# Side-chain recognition between a minibinder and a DUF4166 protein

The target was a DUF4166 domain-containing protein from Burkholderiales.

Target sequence: MRPPSLYETVLGARYAELAPAVQTFHCLTGAVTLHGEVETEPPATHLARVLAWCIRTPRAPTRGPIRITLNTAGTEEIWTRQFPRHTMRSTLSLHRGYLTERLGAVRLFFSLEANHAVLRMRLEGLRFLGIPCPAWLRPAVLAEESGDGDRFHFNVRASLPLLGVVAAYRGYLDLTTMERE

Starting minibinder, the first parent: GMSEKERVIKALKLAIKLIEEILEEEDEDEDDEEEEIFKYLKKLLKALLKEVKKSPESDPALFYIAAFFAYAFFFNIAEEDPEELKEFLSKFQ

Computed backbone of the complex, before any changes:
């Protein structure tokens, strides 16, 4: 009846294999706010910290509350993630079976996989100001989402050879905290 | 027109100059983390400028990396403090 979400469109029939909390989270529509807890890991090196600043990801080693605001507008989702010391804004959309995320000047292209109720996202490509990043500069990305009752869990880690971790954060959002506009 | 090498050199020089002006103005209650990042970024951009000037006209790996740091810096300043970027750029008119 309702139009499928971005994640439903990319995963197709495999979407139903995801944990209930993950399915609920990615089917939210309109303007929604959720709360949870997050832990952030600092970049491994000075150069990684500069890179994290350039791509606008959290850099402080923190543990504390996270607030996410989701806005679904047509074929796009706008995510505002408020970490304890950093706000990360991104826009998600579809491109030829990929889930894309625009984060500042960078656009990430992900493939999605359902594996034992866990959503896994693999970075397939990256563009900087529209220019494709060579594969040897592309970070290795771990991005997983899972469910535990009413908790939507996330675990994200991006690293480059020699530079180490550039961005790392993990935690959960509590679906019972949902507020609609 | 301008070659890719020339564009990258110009972008690096402008980025370095803007960082120097920001660091001179941000003395009082600035964010110590951001100041440290900008100090390191300035050193990085200067090193990249030196390497770009020495390189052949076509060094796509070096030029991509150099352009990334310079343009990402400008992009972030334009989003966070567009009036500072506008004022800086007006000095070159």
């Amino acid at each position: 009846m309702r139009p499928p979400s971005l994640y439903e469109t990319v995963l197709g029939a495999r979407y139903a294999e995801l944990a209930p909390a993950v399915q609920t989270f990615h089917c939210l529509t309109g303007a929604v706010t959720l709360h949870g807890e997050v832990e952030t890991e600092p970049p491994a090196t000075h150069l990684a910290r500069v890179l994290a600043w350039c791509i606008r990801t959290p850099r402080a080693p923190t543990r504390g509350p996270i607030r996410i605001t989701l806005n679904t507008a047509g074929t796009e989702e706008i995510w505002t993630r408020q970490f304890p010391r950093h706000t990360m804004r991104s826009t998600l959309s579809l491109h030829r079976g990929y889930l894309t995320e625009r984060l500042g000047a960078v656009r990430l292209f992900f493939s999605l996989e359902a594996n034992h109720a866990v959503l896994r996202m693999r970075l397939e490509g990256l563009r900087f100001l529209g220019i494709p990043c060579p594969a040897w500069l592309r970070p290795a990305v771990l991005a997983e989402e899972s469910g535990d009752g009413d908790r939507f869990h996330f675990n994200v880690r991006a690293s480059l050879p020699l530079l180490g971790v550039v961005a790392a954060y993990r935690g959960y959002l509590d679906l019972t905290t949902m507020e609609r506009e | 027109g301008m070659s890719e090498k020339e564009r990258v050199i110009k972008a690096l020089k402008l980025a370095i100059k803007l960082i120097e002006e920001i660091l001179e103005e941000e003395d009082e209650d600035e964010d110590d983390e951001e100041e440290e990042i900008f100090k390191y970024l300035k050193k990085l951009l200067k090193a990249l400028l030196k390497e770009v000037k020495k390189s052949p006209e076509s060094d796509p790996a070096l030029f991509y990396i150099a352009a990334f740091f310079a343009y990402a810096f400008f992009f972030n300043i334009a989003e966070e403090d567009p009036e500072e970027l506008k004022e800086f750029l007006s000095k070159f008119q």

The structures and effects described here are model predictions, and none was tested by experiment.

## The target helix around V50 and W53

Predicted affinity for the target was sharply reduced after E33→Y and F69→Y, and the parent was retained. In the parent, binder E33 formed a salt bridge with target R59, while F69, on the binder's third helix, lay against target L47, V50 and C54. The mutant could not be placed reliably on the target, so its contacts were unknown. Tyrosine at 33 removed the charge that paired with arginine, and at 69 it added a hydroxyl to a ring in nonpolar surroundings. Either change could have been responsible.

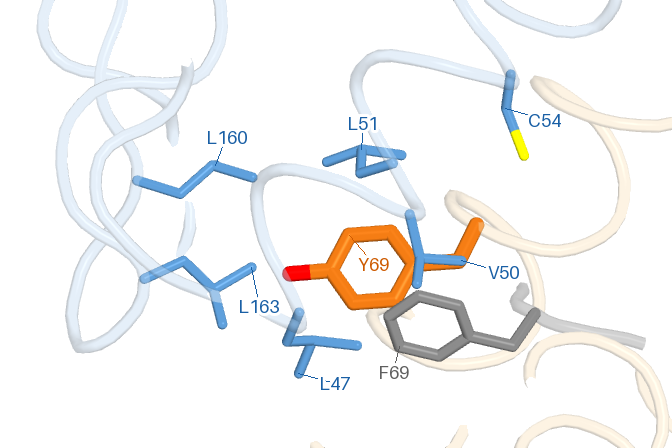
The F69→Y site near target L47, V50, L51 and C54, with the old side chain in gray, the new one in orange and target residues in blue. Only one of the repeated predictions is pictured each time, with dashes for its possible hydrogen bonds; only those that persist from model to model count as bonds in the text.

When F38→I was introduced into the parent's second helix, predicted binding was weakened, and the substitution was dropped. Both side chains touched target W53, so the identity of the partner did not explain the loss. A flat phenyl ring may have fitted the tryptophan's broad surface better than a smaller, branched group.

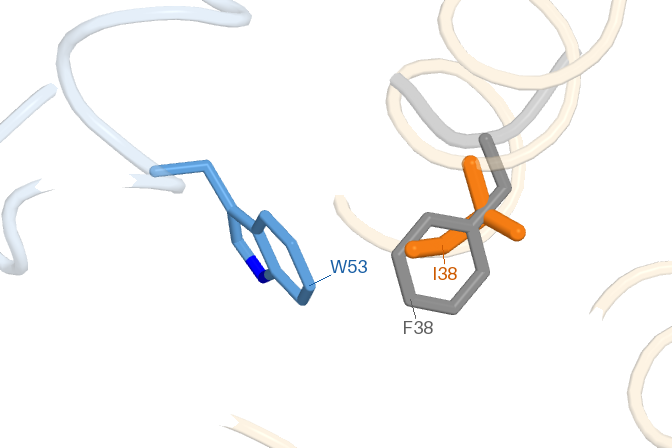
Binder F38→I beside target W53.

The predicted effect of L41→I on binding was strongly detrimental, and leucine stayed. Binder L41, also on the second helix, rested on target V50, whereas the mutant had no dependable binding geometry. The two amino acids are isomers, but isoleucine branches next to the backbone and is somewhat less suited to a helix. The result suggested that side-chain shape mattered here even when size and hydrophobicity were conserved.

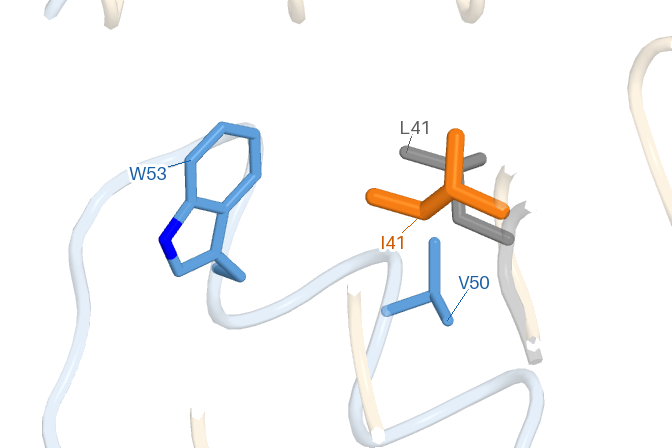
Binder L41→I near target V50 and W53.

## Aromatic residues of the binder's third helix

The binder with Y64→I was predicted to underperform the parent and was set aside. Binder Y64 lay along the target loop from I131 to P134, reached target L137, and hydrogen-bonded to the backbone of I131. Isoleucine made no lasting contact with the target. It was probably too short to reach the loop, and its side chain had no hydrogen-bond donor to offer.

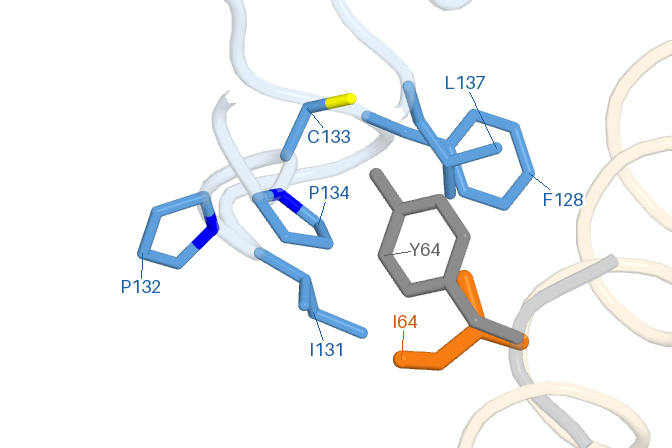
Binder Y64→I beside target I131, P132, C133, P134 and L137.

According to the model, L44→K, F69→G and F75→E together probably lowered affinity by a wide margin, and none was kept. In the parent, binder L44 grazed target L47, F69 covered the nonpolar face of the same target helix, and F75 met target G104 and A105. No trustworthy complex emerged for the mutant. It had exchanged hydrophobic residues for charges at 44 and 75 and lost the side chain at 69, which could have disturbed both the interface and the binder's own fold. The individual costs could not be separated.

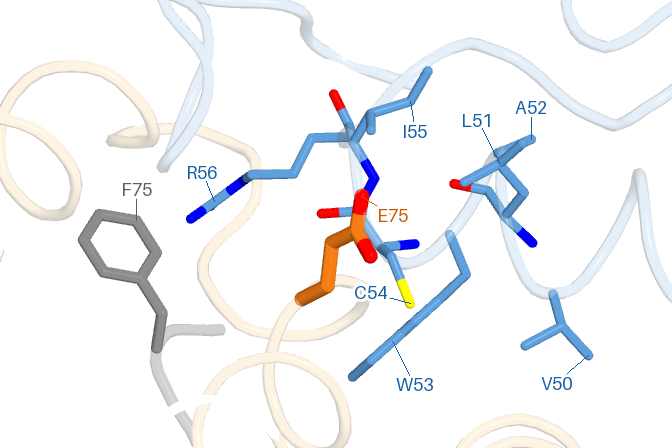
Binder F75→E, with the mutant laid onto the parent's pose and target residues V50 through R56 drawn.

## The polar rim at target R56

Modelled affinity fell steeply after L44→N and E79→L, leaving the parent in place. Binder E79 had formed a salt bridge with target R56, which leucine could not supply, and the mutant's position on the target was uncertain. This mutant, like the previous one, also put a polar residue at 44. Since L44 had only slight contact with the target, any cost there may have arisen within the binder, although neither mutant tested that position alone.

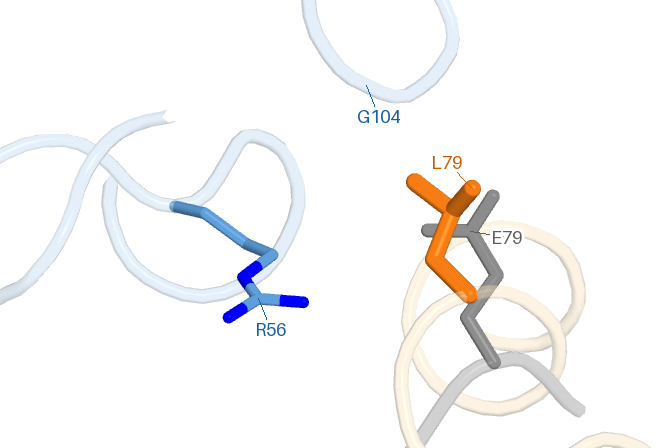
Binder E79→L near target R56 and G104.

When N76→K and E80→T were introduced, predicted binding was greatly weakened, and both were discarded. Binder N76 had hydrogen-bonded to the backbone of target W53 and C54 and rested against W53 and R56, while binder E80 made a salt bridge with R56. The model found no convincing arrangement for the mutant. Plausibly, the pair replaced a compact amide suited to the end of the target helix with a long cation, while also removing a negative charge beside the arginine.

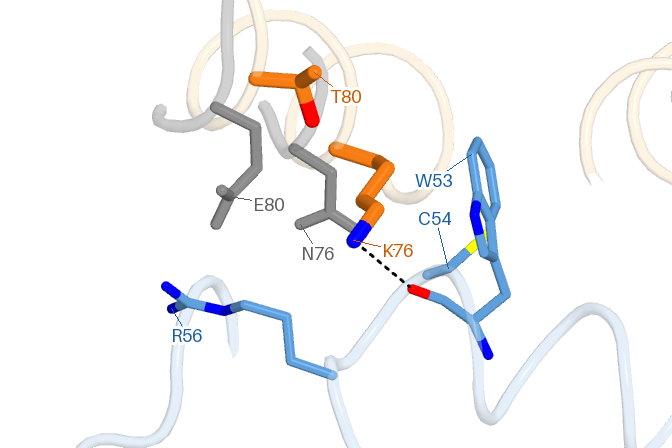
Binder N76→K and E80→T near target W53, C54 and R56.

The combined effect of E33→D, Y64→F and E80→A on computed binding was unfavorable, so the parent was again retained. Binder D33 still paired with target R59 and also engaged R49. F64 kept contact with target I131, P134 and L137, but lost P132, C133 and the backbone hydrogen bond. A80 had no persistent target partner, and binder N76 and E79 lost their interactions with target R56 as well. The losses at the loop and at R56 each offered a reasonable explanation.

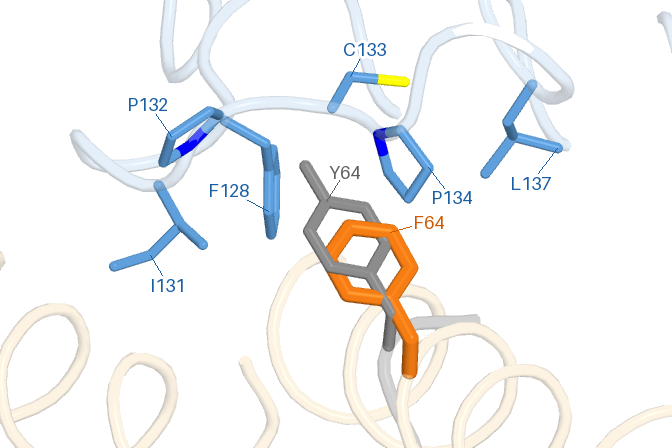
Binder Y64→F beside target I131, P132, C133, P134 and L137.

## From target C54 to the loop at P134

The binder with A72→S was predicted to outbind the parent and became the new parent. Residue 72, on the third helix, touched target C54 both as alanine and as serine. Serine added a hydroxyl with little extra bulk, but no new hydrogen bond to the target appeared. The contacts left this gain unexplained.

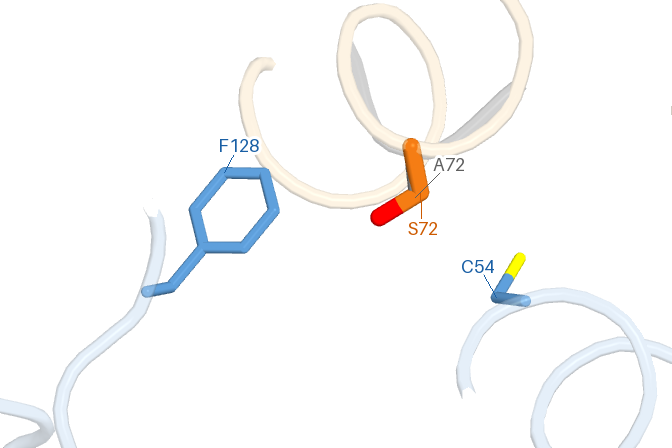
Binder A72→S near target C54 and F128.

In the model, E33→Y with F68→L probably caused a large drop in affinity, and the pair was rejected. Binder F68 had bridged target L51 and C54 on the helix and F128 on a strand, while E33 paired with target R59. The mutant could not be positioned with any certainty. Leucine may have been too small to span that hydrophobic patch. However, E33→Y had also been present in the first mutant, so the missing salt bridge remained a possible cause of both declines.

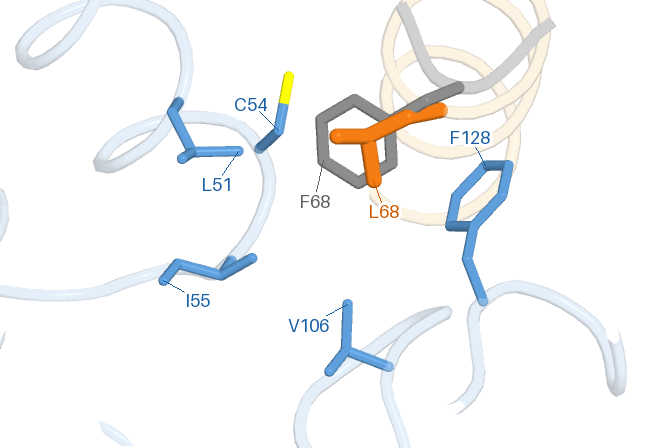
Binder F68→L among target L51, C54, I55, V106 and F128.

Predicted affinity improved after A61→D and Y64→W, and both substitutions were carried forward. Binder A61 had simply touched target W136, whereas D61 hydrogen-bonded to it and also met P134. W64 preserved the tyrosine's contacts, extended them to target L126 and F128, and hydrogen-bonded to the backbone of both I131 and P132. Elsewhere, binder E33 gained a salt bridge with target R49, and S72 reached target F128.

A large ring bearing a hydrogen-bond donor appeared to suit position 64, consistent with the poorer predictions for the isoleucine and phenylalanine mutants. Aspartate, in turn, offered an acceptor for the ring NH of target W136. Because the substitutions arrived together, neither could be credited alone.

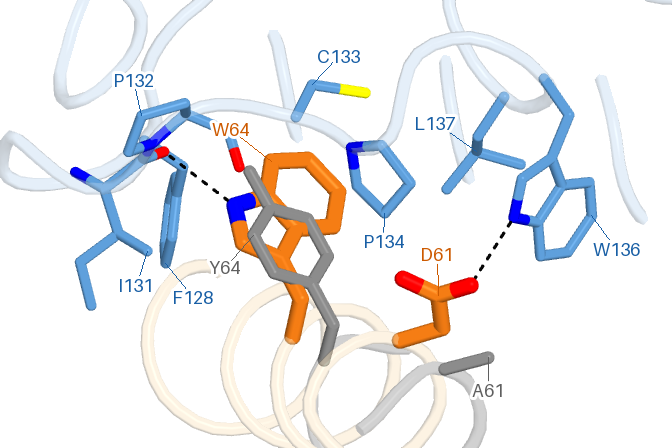
Binder Y64→W and A61→D beside target F128, the I131 to P134 loop, W136 and L137.

## The flanks at target R49, H46 and F128

When I37→L was introduced into this parent, modelled binding was weakened, and isoleucine was kept. Binder I37, on the second helix, touched target R49, V50, W53 and R59. Leucine retained these partners except V50, and binder N76 lost its hydrogen bond to the backbone of target C54. The shifted branch point may have altered how the binder sat on the target helix. Here the model preferred isoleucine, although one turn away at 41 it had preferred leucine.

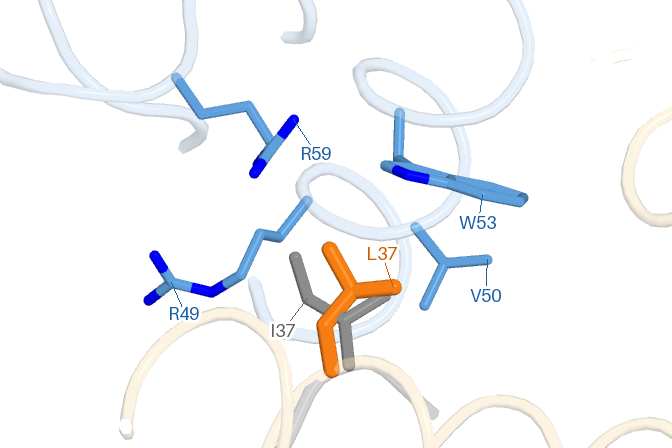
Binder I37→L among target R49, V50, W53 and R59.

The predicted effect of E33→D on binding was essentially neutral, and the parent kept its glutamate. The shorter acid preserved the salt bridges to target R49 and R59, although binder W64 lost contact with target L137. The long, flexible arginines could presumably accommodate either length. This suggested that the earlier decline with E33→D, Y64→F and E80→A owed more to the latter two, though the parent had since changed.

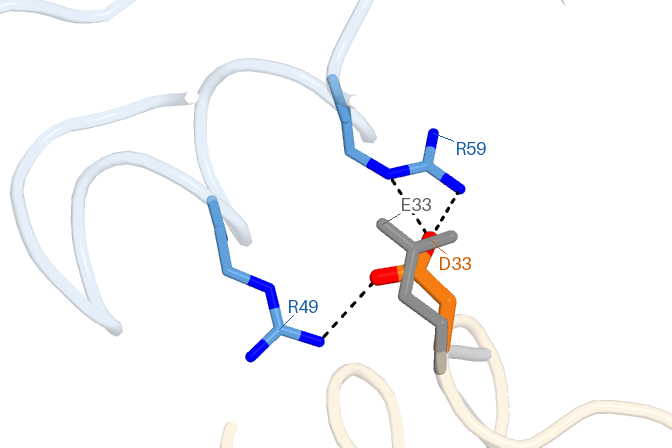
Binder E33→D with target R49 and R59.

The binder with Y40→L, Y71→G and F75→V was expected to outbind the parent, and all three were adopted. Binder L40 kept target H46 and V50 but lost L47. Y71 had lain against target F128 and L129, whereas G71 only brushed F128. V75 held target A105 but no longer G104. Binder F69 also lost target L47, and S72 lost F128. These contact losses did not account for the gain. Removing bulky rings may have let the remaining side chains settle better, but no substitution was examined separately.

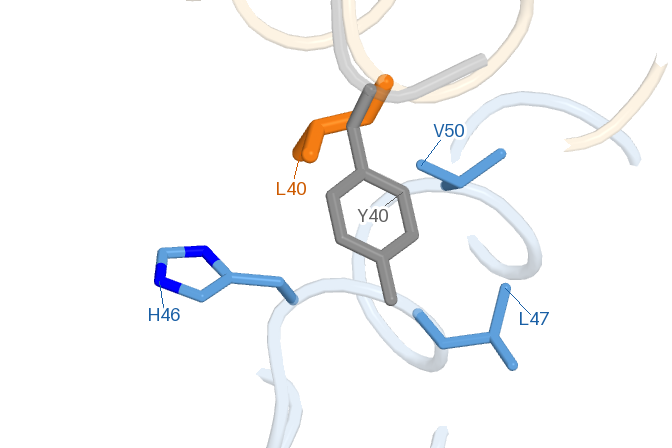
Binder Y40→L near target H46, L47 and V50.

By the model's estimate, A67→Y probably left affinity about the same, and it was not adopted. Binder A67, on the third helix, had scarcely reached target F128, while tyrosine lay against it. Binder W64 and F68 already engaged that residue, so another ring may have had little to add.

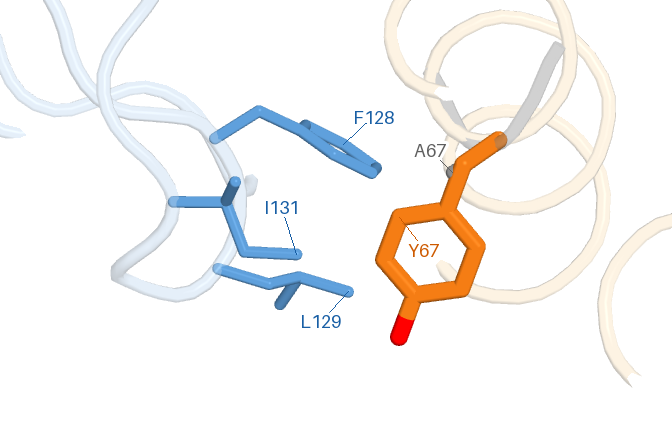
Binder A67→Y near target F128, L129 and I131.

## The whole interface

The best design overall carried Y40→L, A61→D, Y64→W, Y71→G, A72→S and F75→V. Its complex was modelled with confidence, and its predicted binding was far better than that of the starting design.

Final sequence: GMSEKERVIKALKLAIKLIEEILEEEDEDEDDEEEEIFKLLKKLLKALLKEVKKSPESDPDLFWIAAFFAGSFFVNIAEEDPEELKEFLSKFQ

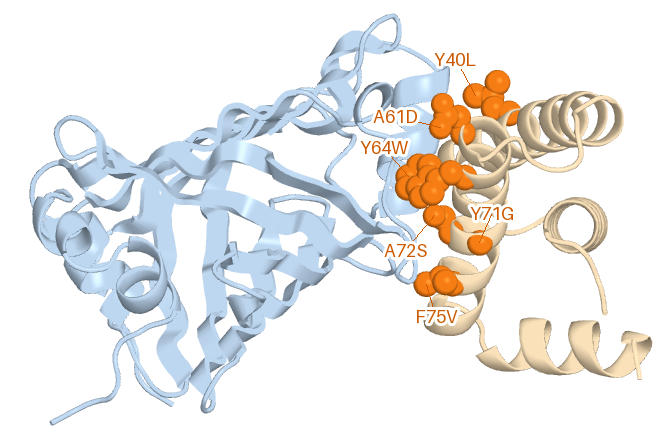
The final complex, with the target in pale blue, the binder in pale orange and the side chains that differ from the start as orange spheres.

The predictions favored a closely fitted hydrophobic face against the target helix around V50, W53 and C54. Binder I37, F38 and L41 were each preferred to a similar nonpolar replacement. F68, F69 and F73 supplied aromatic surface, and L44 and I65 added aliphatic contact, although their separate contributions were not established. At the target's I131 to P134 loop, the favored combination was W64, with its broad ring and backbone hydrogen bonds, and D61 beside target W136.

Around this core, the predictions favored an acid of either length at binder position 33 for target R49 and R59, the amide of N76 for the backbone of target W53 and C54, and acids at 79 and 80 near target R56, with E79 making the salt bridge in the final complex. Serine was preferred to alanine at 72, and the smaller L40, G71 and V75 were preferred as a set, while extra bulk at 67 brought no clear benefit.

The changes to avoid, on these predictions, were swapping leucine and isoleucine at 37 or 41 and replacing the ring at 38 or 64 with isoleucine. Polar residues at 44, replacements of F68, F69 or N76, and loss of the acids facing the target's arginines also warranted caution, though they were disfavored only in combination with other substitutions.